# Designing a nanobody against an alpha-glucosidase C-terminal domain-containing protein

The target is an alpha-glucosidase C-terminal domain-containing protein from Membranihabitans marinus, possibly a single domain of it. The binding site lies mostly on beta strands, with loops at its edges. All structures and binding effects here are computed, and none has been measured.

Target sequence: MQSGSVEVLHVNPDKNLFFFRRFAEEDPGEILVLLNFSNSEQAFEFELARAGRYHAVLTDEDWDLEEGSYSSTIPGSTARVLKRIGE

Starting nanobody (VHH): QVQLVESGGGVVQAGGSLRLSCAASGSDFEILIMAWYRQAPGNVRRLVAAIFPADGLTNYEDSVRGRFTISRDNAENTVSLQMNSLKPEDTAIYYCNVISLDLRTGKVDESWGQGTQVTVSS

This is the structural model for those sequences.
């Protein structure tokens, strides 16, 4: 039996960004997804509510992240996917 | 291992319509995102549209908004892209993209279709 929920974290029509998380009580970690539907690099901010070790699926890197506000950029026409894998 | 099969490409006159389909298959997976990208000659692959199957939310790049519609049949894990009011600048190879969660291992994978050519003549 699989259960999961989606929470939209950010939709910015001016930058055409779409950011959500997928989580479930039975899943060992949440998944963060950001898509940039524009053709330009865009800056974004988000609040990370759950600290942990995150794996960047598409670039195969790991980060240790704390709760709090984050600022970053994403290239145009690009997806970023992070999977929480521990902590 | 999600396998993707694309169909529906072809040649059409400007102002016409085409419908692309992409079927995802495999065992013990959950689809997180289904998306279409396109690659025009001499350019990089660009994101066109995506759908999030869990809640059915959709989004589009600006040049196709209002002309293209992405939709999904959850029972068959099939995503479609209805392309209306086609323009010559829509000419590209269109690729289906799926980001999925392996329910046995918890790993997230990315899969791509083989690509289907869409050519819009003026």
């Amino acid at each position: 039996m699989q259960s999961g929920s989606v929470e939209v974290l950010h939709v910015n029509p001016d930058k055409n960004l779409f950011f959500f998380r997928r989580f479930a009580e039975e899943d060992p970690g949440e998944i963060l997804v950001l898509l940039n539907f524009s053709n330009s690099e865009q800056a974004f901010e988000f609040e990370l509510a759950r600290a942990g070790r995150y794996h960047a699926v598409l670039t195969d890197e790991d980060w240790d992240l704390e709760e709090g506000s984050y600022s970053s950029t994403i290239p145009g026409s690009t997806a970023r996917v992070l999977k929480r894998i521990g902590e | 291992q999600v396998q993707l099969v694309e169909s529906g490409g072809g040649v059409v006159q400007a102002g016409g319509s085409l419908r692309l389909s992409c079927a995802a298959s495999g065992s013990d997976f959950e689809i997180l995102i289904m998306a279409w990208y396109r690659q025009a000659p001499g350019n990089v692959r660009r994101l066109v549209a995506a759908i999030f199957p869990a809640d059915g939310l959709t989004n589009y790049e600006d040049s196709v908004r209002g002309r293209f519609t992405i939709s999904r049949d959850n029972a068959e894990n099939t995503v479609s892209l209805q392309m209306n009011s086609l323009k010559p600048e829509d000419t590209a190879i269109y690729y289906c993209n799926v980001i999925s969660l392996d329910l046995r291992t918890g790993k997230v994978d990315e899969s791509w279709g083989q690509g289907t050519q869409v050519t819009v003549s003026s």

Residues are numbered sequentially along each chain, not by an antibody scheme. The target's site includes a hydrophobic stretch (F18, F20, I31, V33, L35, F37) and polar or charged residues such as N16, R22 and K83. Every substitution is in the binder, and each variant is built on and compared with the baseline, the best design up to that point.

## Contacts with the target's strands

What does V108Y do in CDR3? It is expected to hurt binding. Valine sits against target I31, V57 and K83, whereas tyrosine keeps I31, reaches R22 and leaves the other two. The whole pose shifts, and binder L32 comes off target I31. The ring is probably too large for the space valine fills, and V108 stays.

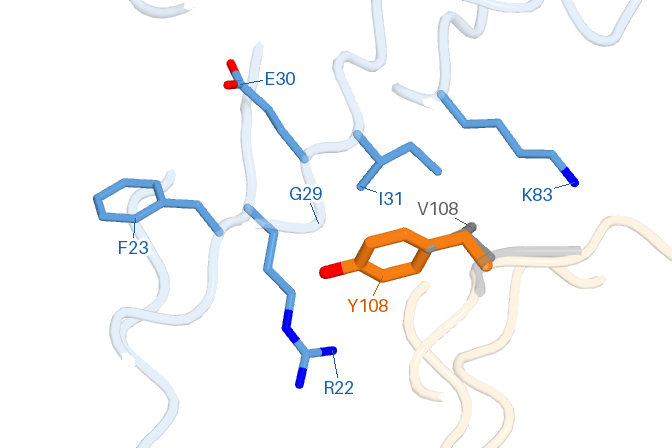
V108Y near target R22, I31 and K83, with the old binder laid onto the new pose; the old side chain is gray, the new one orange and target residues blue. The close-ups each come from a single predicted structure, whose polar contacts are dashed; the text goes by what most predictions agree on, which may be fewer bonds.

How does L57R fare in CDR2? Predicted binding is essentially unchanged. Arginine rests on target F18 as leucine does, perhaps using the hydrocarbon part of its side chain, and its charge finds no partner. The baseline keeps leucine.

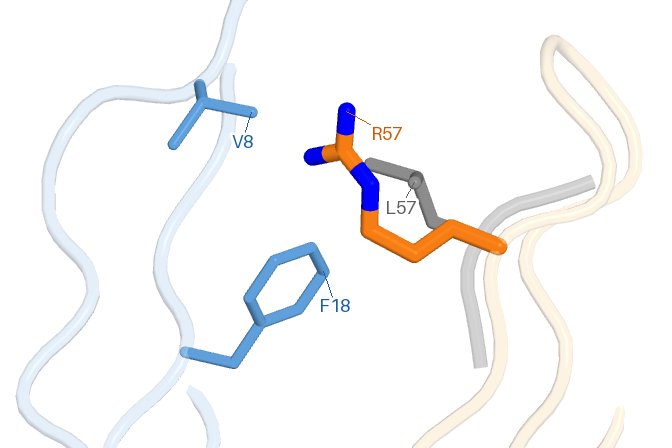
L57R beside target V8 and F18.

## The CDR3 loop

What follows from L103R? Predicted affinity increases, and the variant becomes the baseline. Leucine has no consistent contact with the target, and arginine only grazes target M1 and S3. Arginine may suit an exposed position better, but these contacts do not explain the gain.

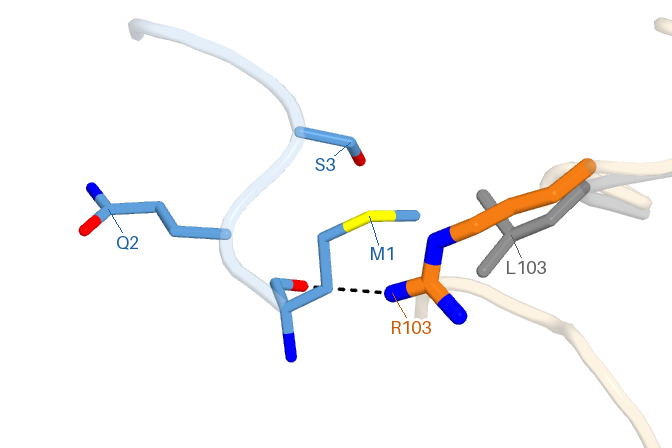
L103R with target M1, Q2 and S3.

What is the effect of G106D? Predicted binding is improved, so D106 is carried forward. Glycine hardly reaches target K83, while aspartate forms a salt bridge with it. That charge pair seems to outweigh the packing lost elsewhere, between binder I33, R46 and L47 and target F20, S77 and L35, respectively.

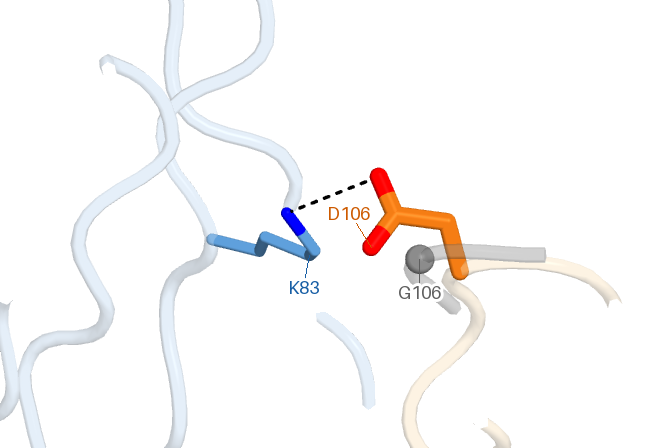
G106D next to target K83.

What happens with L101K? Predicted affinity decreases sharply, and the variant is dropped. Leucine lightly brushes target R22, I31 and K83, but with lysine the complex cannot be modelled reliably. A positive charge so close to the target's arginine and lysine is a plausible cause.

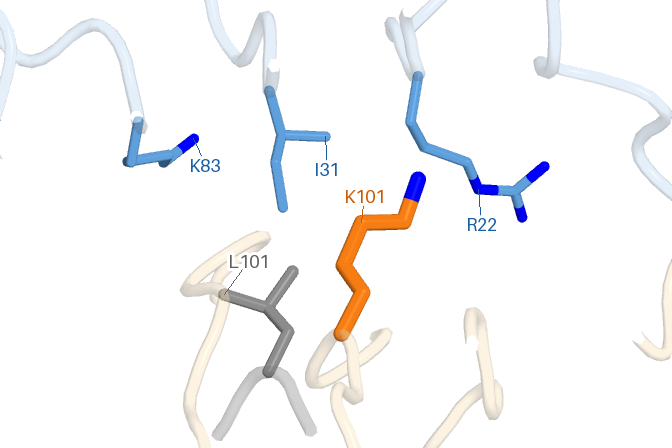
L101K among target R22, I31 and K83.

## CDR2 and the aromatic patch

What comes of changing CDR2 with A50T/F52D/D55F/L57F? Predicted binding is greatly reduced, with no dependable pose, and the baseline stands. In that baseline, A50 touches target F37, F52 covers F18, F20 and L35, D55 meets V6, and L57 lies on F18. Putting aspartate on a hydrophobic patch looks costly, though no single substitution can be blamed.

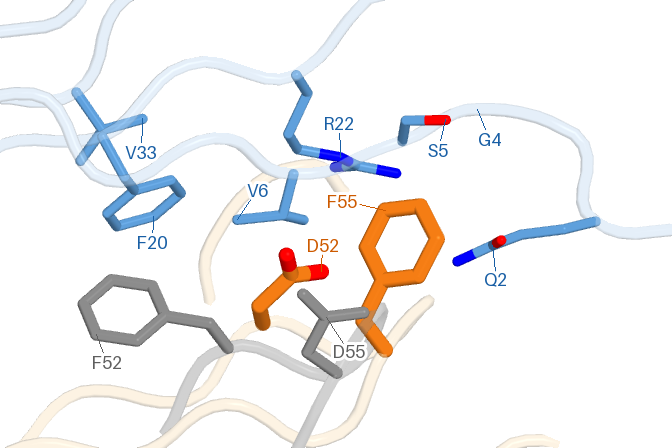
F52D and D55F with target V6, F20, R22 and V33.

How does F52W/D55V/N59Y/R103L compare? It is expected to hurt badly and is set aside. The variant enlarges the ring over target F18 and F20, alters the contact with V6, and replaces the asparagine that hydrogen-bonds to target N16. It also removes R103, which in this baseline lies near the like-charged target R22. No clear pose emerges, and the effects cannot be separated.

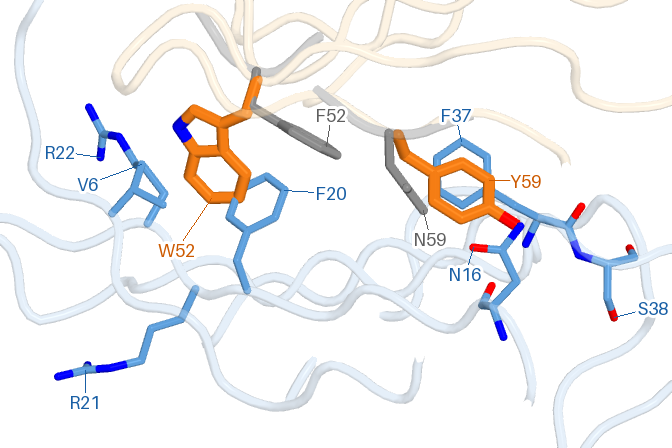
F52W and N59Y near target N16, F20 and F37, with the variant laid onto the earlier design's pose.

What does N59M do alone? Predicted affinity falls steeply, so N59 remains. Asparagine hydrogen-bonds to target N16 while resting against F37. Methionine has no amide to make that bond, which may be why the model finds no settled binding mode.

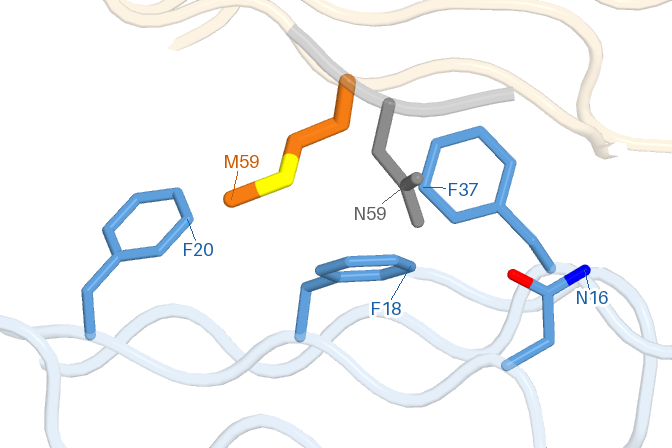
N59M with target N16, F18, F20 and F37.

Where does F52L lead? It is expected to help, and it joins the baseline. Leucine keeps target F18 and F20 but gives up L35. Binder I33 moves from target V33 onto F20 and L35, and binder R46 regains target S77. The smaller hydrophobic side chain may leave room for its neighbor to settle in.

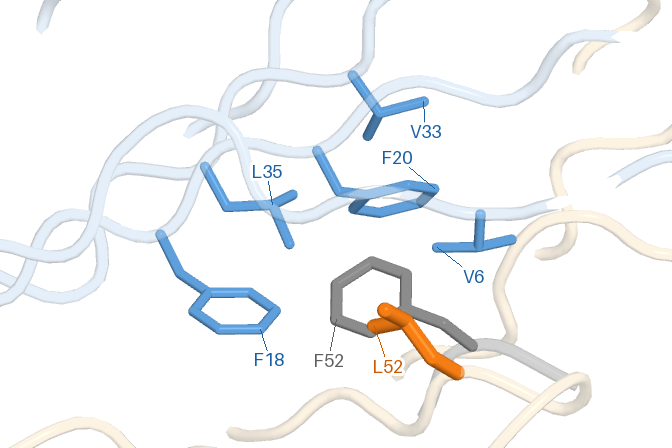
L52 in place of F52, beside target F18, F20 and L35.

## Around target I31

What is the result of V108L in CDR3? Predicted binding is reduced, and valine is kept. Leucine still meets target V57 and K83 but loses I31. Farther off, binder I33 slips from target F20 and L35 to V33, and binder L52 leaves F18. Together with the tyrosine result, this suggests that a side chain larger than valine disturbs the fit.

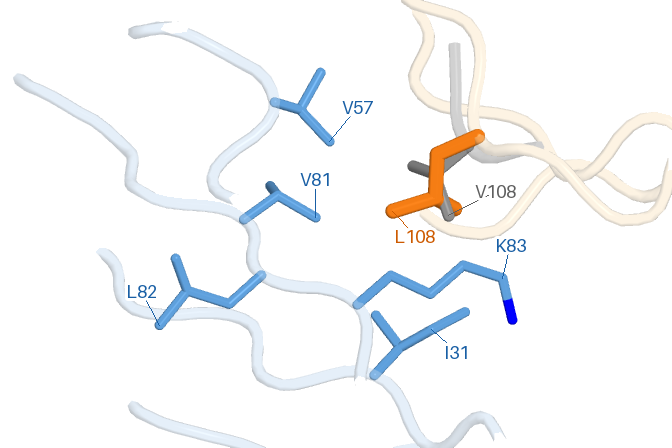
V108L with target I31, V57 and K83.

And L32K, in CDR1? Predicted affinity drops heavily, leaving the baseline as it is. Leucine lies against target R22 and I31, and the lysine variant has no trustworthy pose. As at position 101, the likely problem is trading a hydrophobic contact for a positive charge beside the target's arginine.

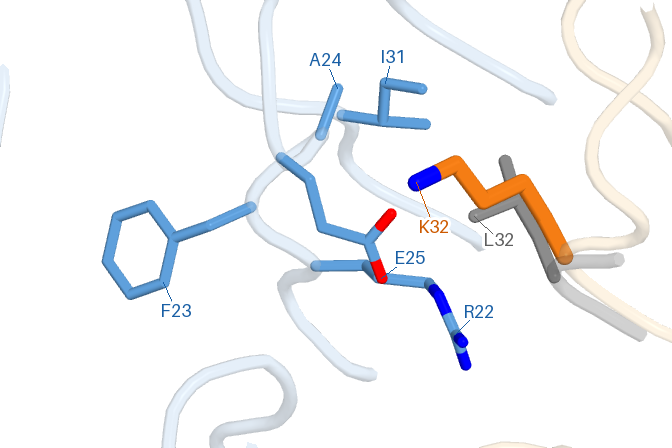
L32K near target R22, E25 and I31.

## CDR2 and the surrounding loops

What does L52M/N59H/L101F/D106Y bring? Predicted binding is much reduced, no reliable complex is modelled, and the variant is discarded. The binder residues replaced are L52 on target F18 and F20, N59 on N16 and F37, L101 on I31, and D106 on K83. Giving up both the asparagine's hydrogen bond and the salt bridge could account for this, but neither is tested alone here.

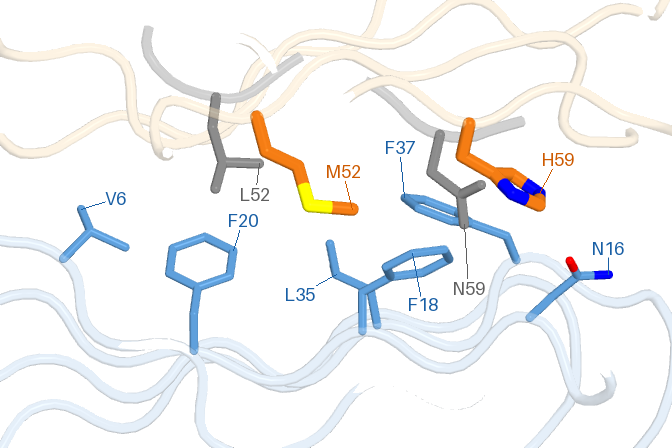
N59H and L52M with target N16, F18, F20 and F37.

How does N59L turn out? It is expected to hurt a great deal and is not kept. Leucine touches target F18 as well as F37, but the hydrogen bond to N16 is gone. Binder I33, A50 and L52 also lose target F20, F37 and F18, respectively. Added hydrophobic contact apparently cannot replace the polar one.

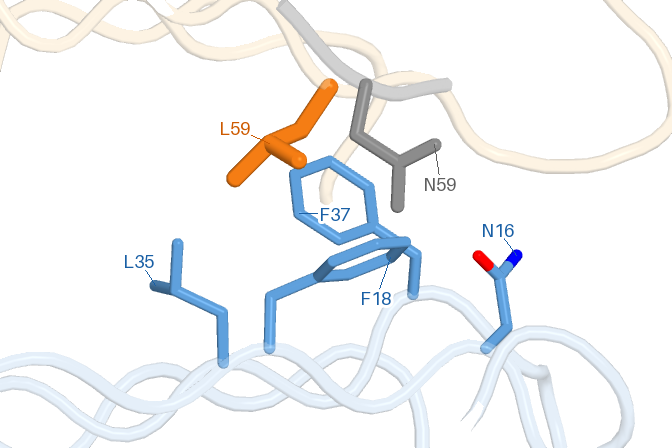
N59L among target N16, F18, L35 and F37.

What about L57W? Predicted affinity stays about level, and the baseline retains L57. Tryptophan extends the contact from target F18 to L35 and F37. Meanwhile, binder I33 trades target F20 and L35 for V33, and binder L52 loses F18. The large ring seems to redistribute packing without a net benefit.

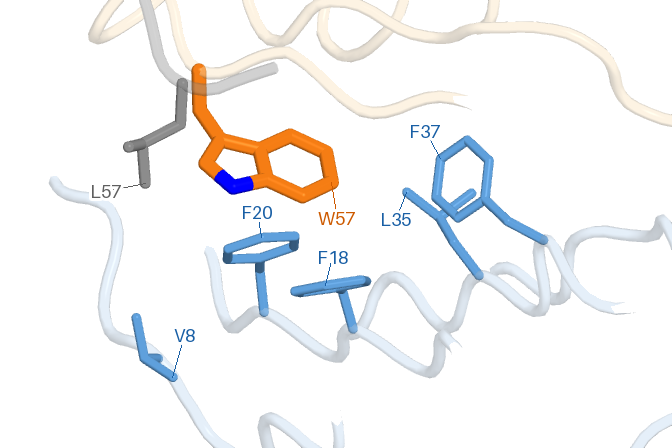
L57W with target F18, F20, L35 and F37.

What happens with L32P/L57W/I99V/L101K? Predicted affinity decreases greatly, and none of it is carried forward. W57 spreads over target F18, F20, L35 and F37, and V99 keeps isoleucine's contact with target V81. However, P32 only skims target R22 and I31, and K101 loosens leucine's hold on I31. Binder D55 takes over from E30 in the salt bridge with target R22. The earlier single substitutions make L101K a stronger suspect than L57W, though P32 and V99 may contribute.

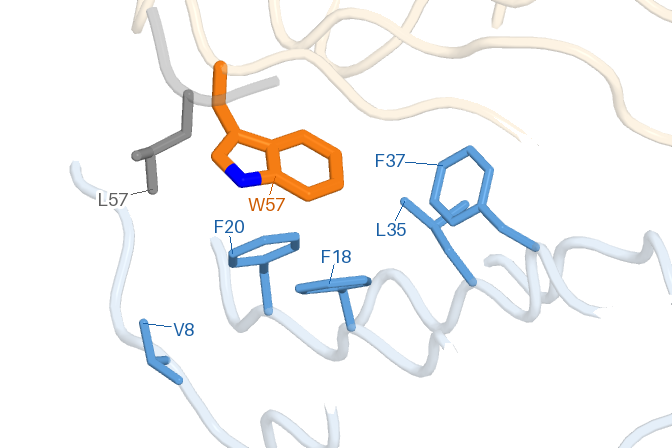
L57W, one substitution of this variant, beside target F18, F20, L35 and F37.

How does N59I behave? Predicted binding is strongly reduced, and asparagine stays. Like leucine, isoleucine lies on target F18 and F37 without bonding to N16. The backbone hydrogen bond from binder Y60 to target N16 disappears too. Methionine, leucine and isoleucine all point to the amide as the important feature of this position.

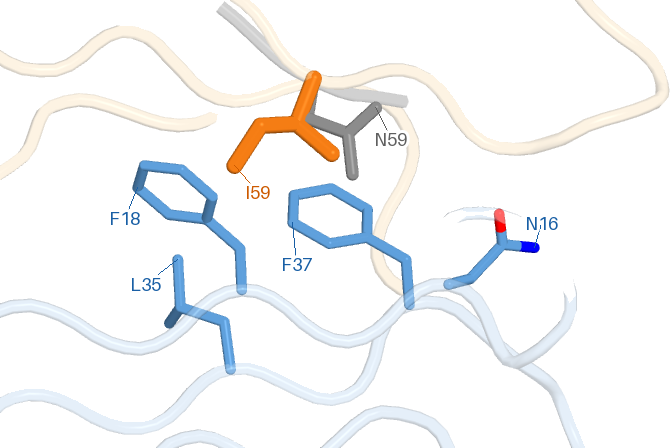
N59I with target N16, F18, L35 and F37.

## Across the three CDRs

What does reversing a charge with D106R do? It is expected to hurt, so D106 is retained. Aspartate pairs with target K83 despite sitting near the negative D27. Arginine instead packs against D27 and forms a salt bridge there. The K83 pairing appears more valuable, and arginine may also be repelled by that lysine.

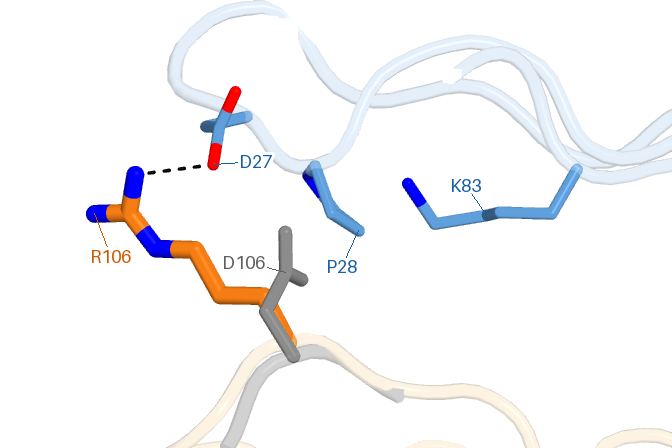
D106R with target D27, P28 and K83.

What is the outcome of A50I/L57I/D106Y/V108Y? Predicted affinity is far lower, without a credible pose, and the baseline holds. The variant enlarges the alanine on target F37, reshapes the leucine on F18, removes the salt bridge to K83, and puts a ring where valine meets I31, V57 and K83. V108Y is unfavorable alone in an earlier baseline, but its share here is unknown.

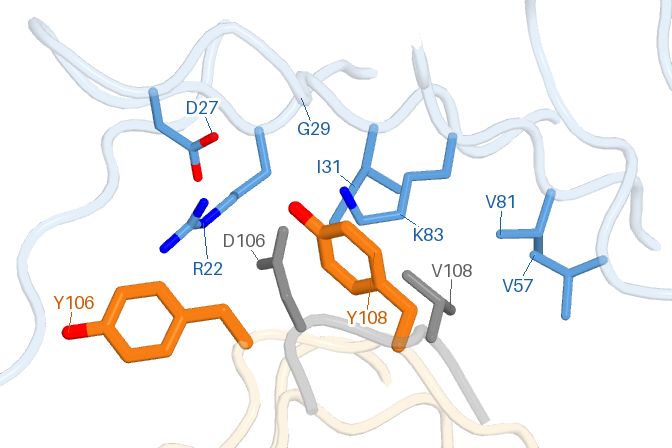
V108Y and D106Y near target D27, I31, V57 and K83, with the variant laid onto the earlier design's pose.

How does I33L/L52F/L57F/E110A perform? Predicted binding is improved, and the variant becomes the baseline. L33 keeps target L35 and exchanges F20 for V33. The restored F52 keeps target F20 and exchanges F18 for V6, while F57 spans F18, F20 and F37. A110 only brushes target V57 and L58, and binder I99 now packs against L58, the glutamate's former partner. The hydrophobic residues seem to share the surface well, but no substitution can take the credit alone.

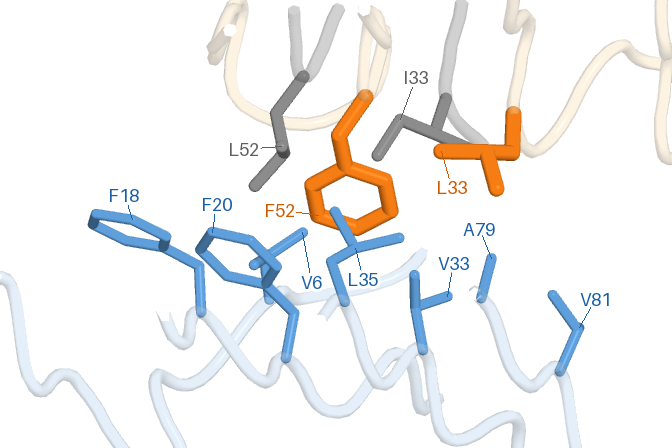
I33L and L52F with target V6, F18, F20, V33 and L35.

## The resulting interface

This last variant is the best overall. It differs from the start by I33L/L57F/L103R/G106D/E110A, with position 52 back at phenylalanine. Its predicted binding is far better than the starting nanobody's, and its interface is modelled with confidence.

Final sequence: QVQLVESGGGVVQAGGSLRLSCAASGSDFEILLMAWYRQAPGNVRRLVAAIFPADGFTNYEDSVRGRFTISRDNAENTVSLQMNSLKPEDTAIYYCNVISLDRRTDKVDASWGQGTQVTVSS

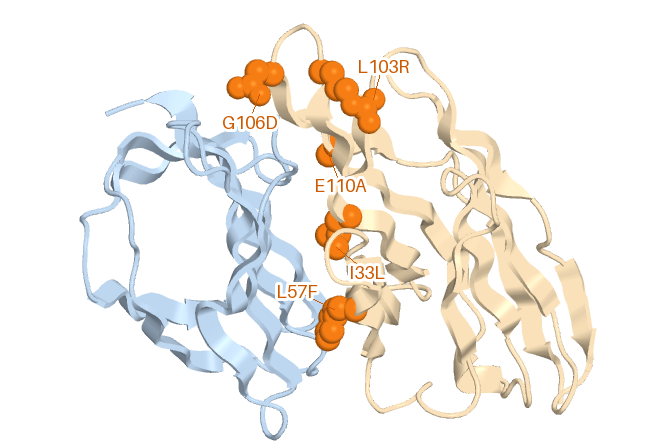
The whole final complex, with the target pale blue, the binder pale orange and side chains that differ from the start as orange spheres.

## What the target wants

The predictions favor hydrophobic side chains at binder positions 33, 52 and 57, covering target V6, F18, F20, V33, L35 and F37. These are best chosen together: leucine at 52 is preferred in one setting, yet the best design has phenylalanine at both 52 and 57. Position 57 is tolerant, and bulk alone there brings no predicted gain.

They also favor specific polar partners. Binder N59 hydrogen-bonds to target N16, supported by D62 and the Y60 backbone. Binder D106 pairs with target K83, and E30 with R22. Compact V108 against target V57 and K83, and leucines at 32 and 101, complete that side. Framework R46 and L47 hold target S77, and R103 is favored for reasons that remain unclear.

The predictions argue against hydrophobic replacements for N59, larger residues at 108, arginine at 106, and lysine at 32 or 101, near the target's R22.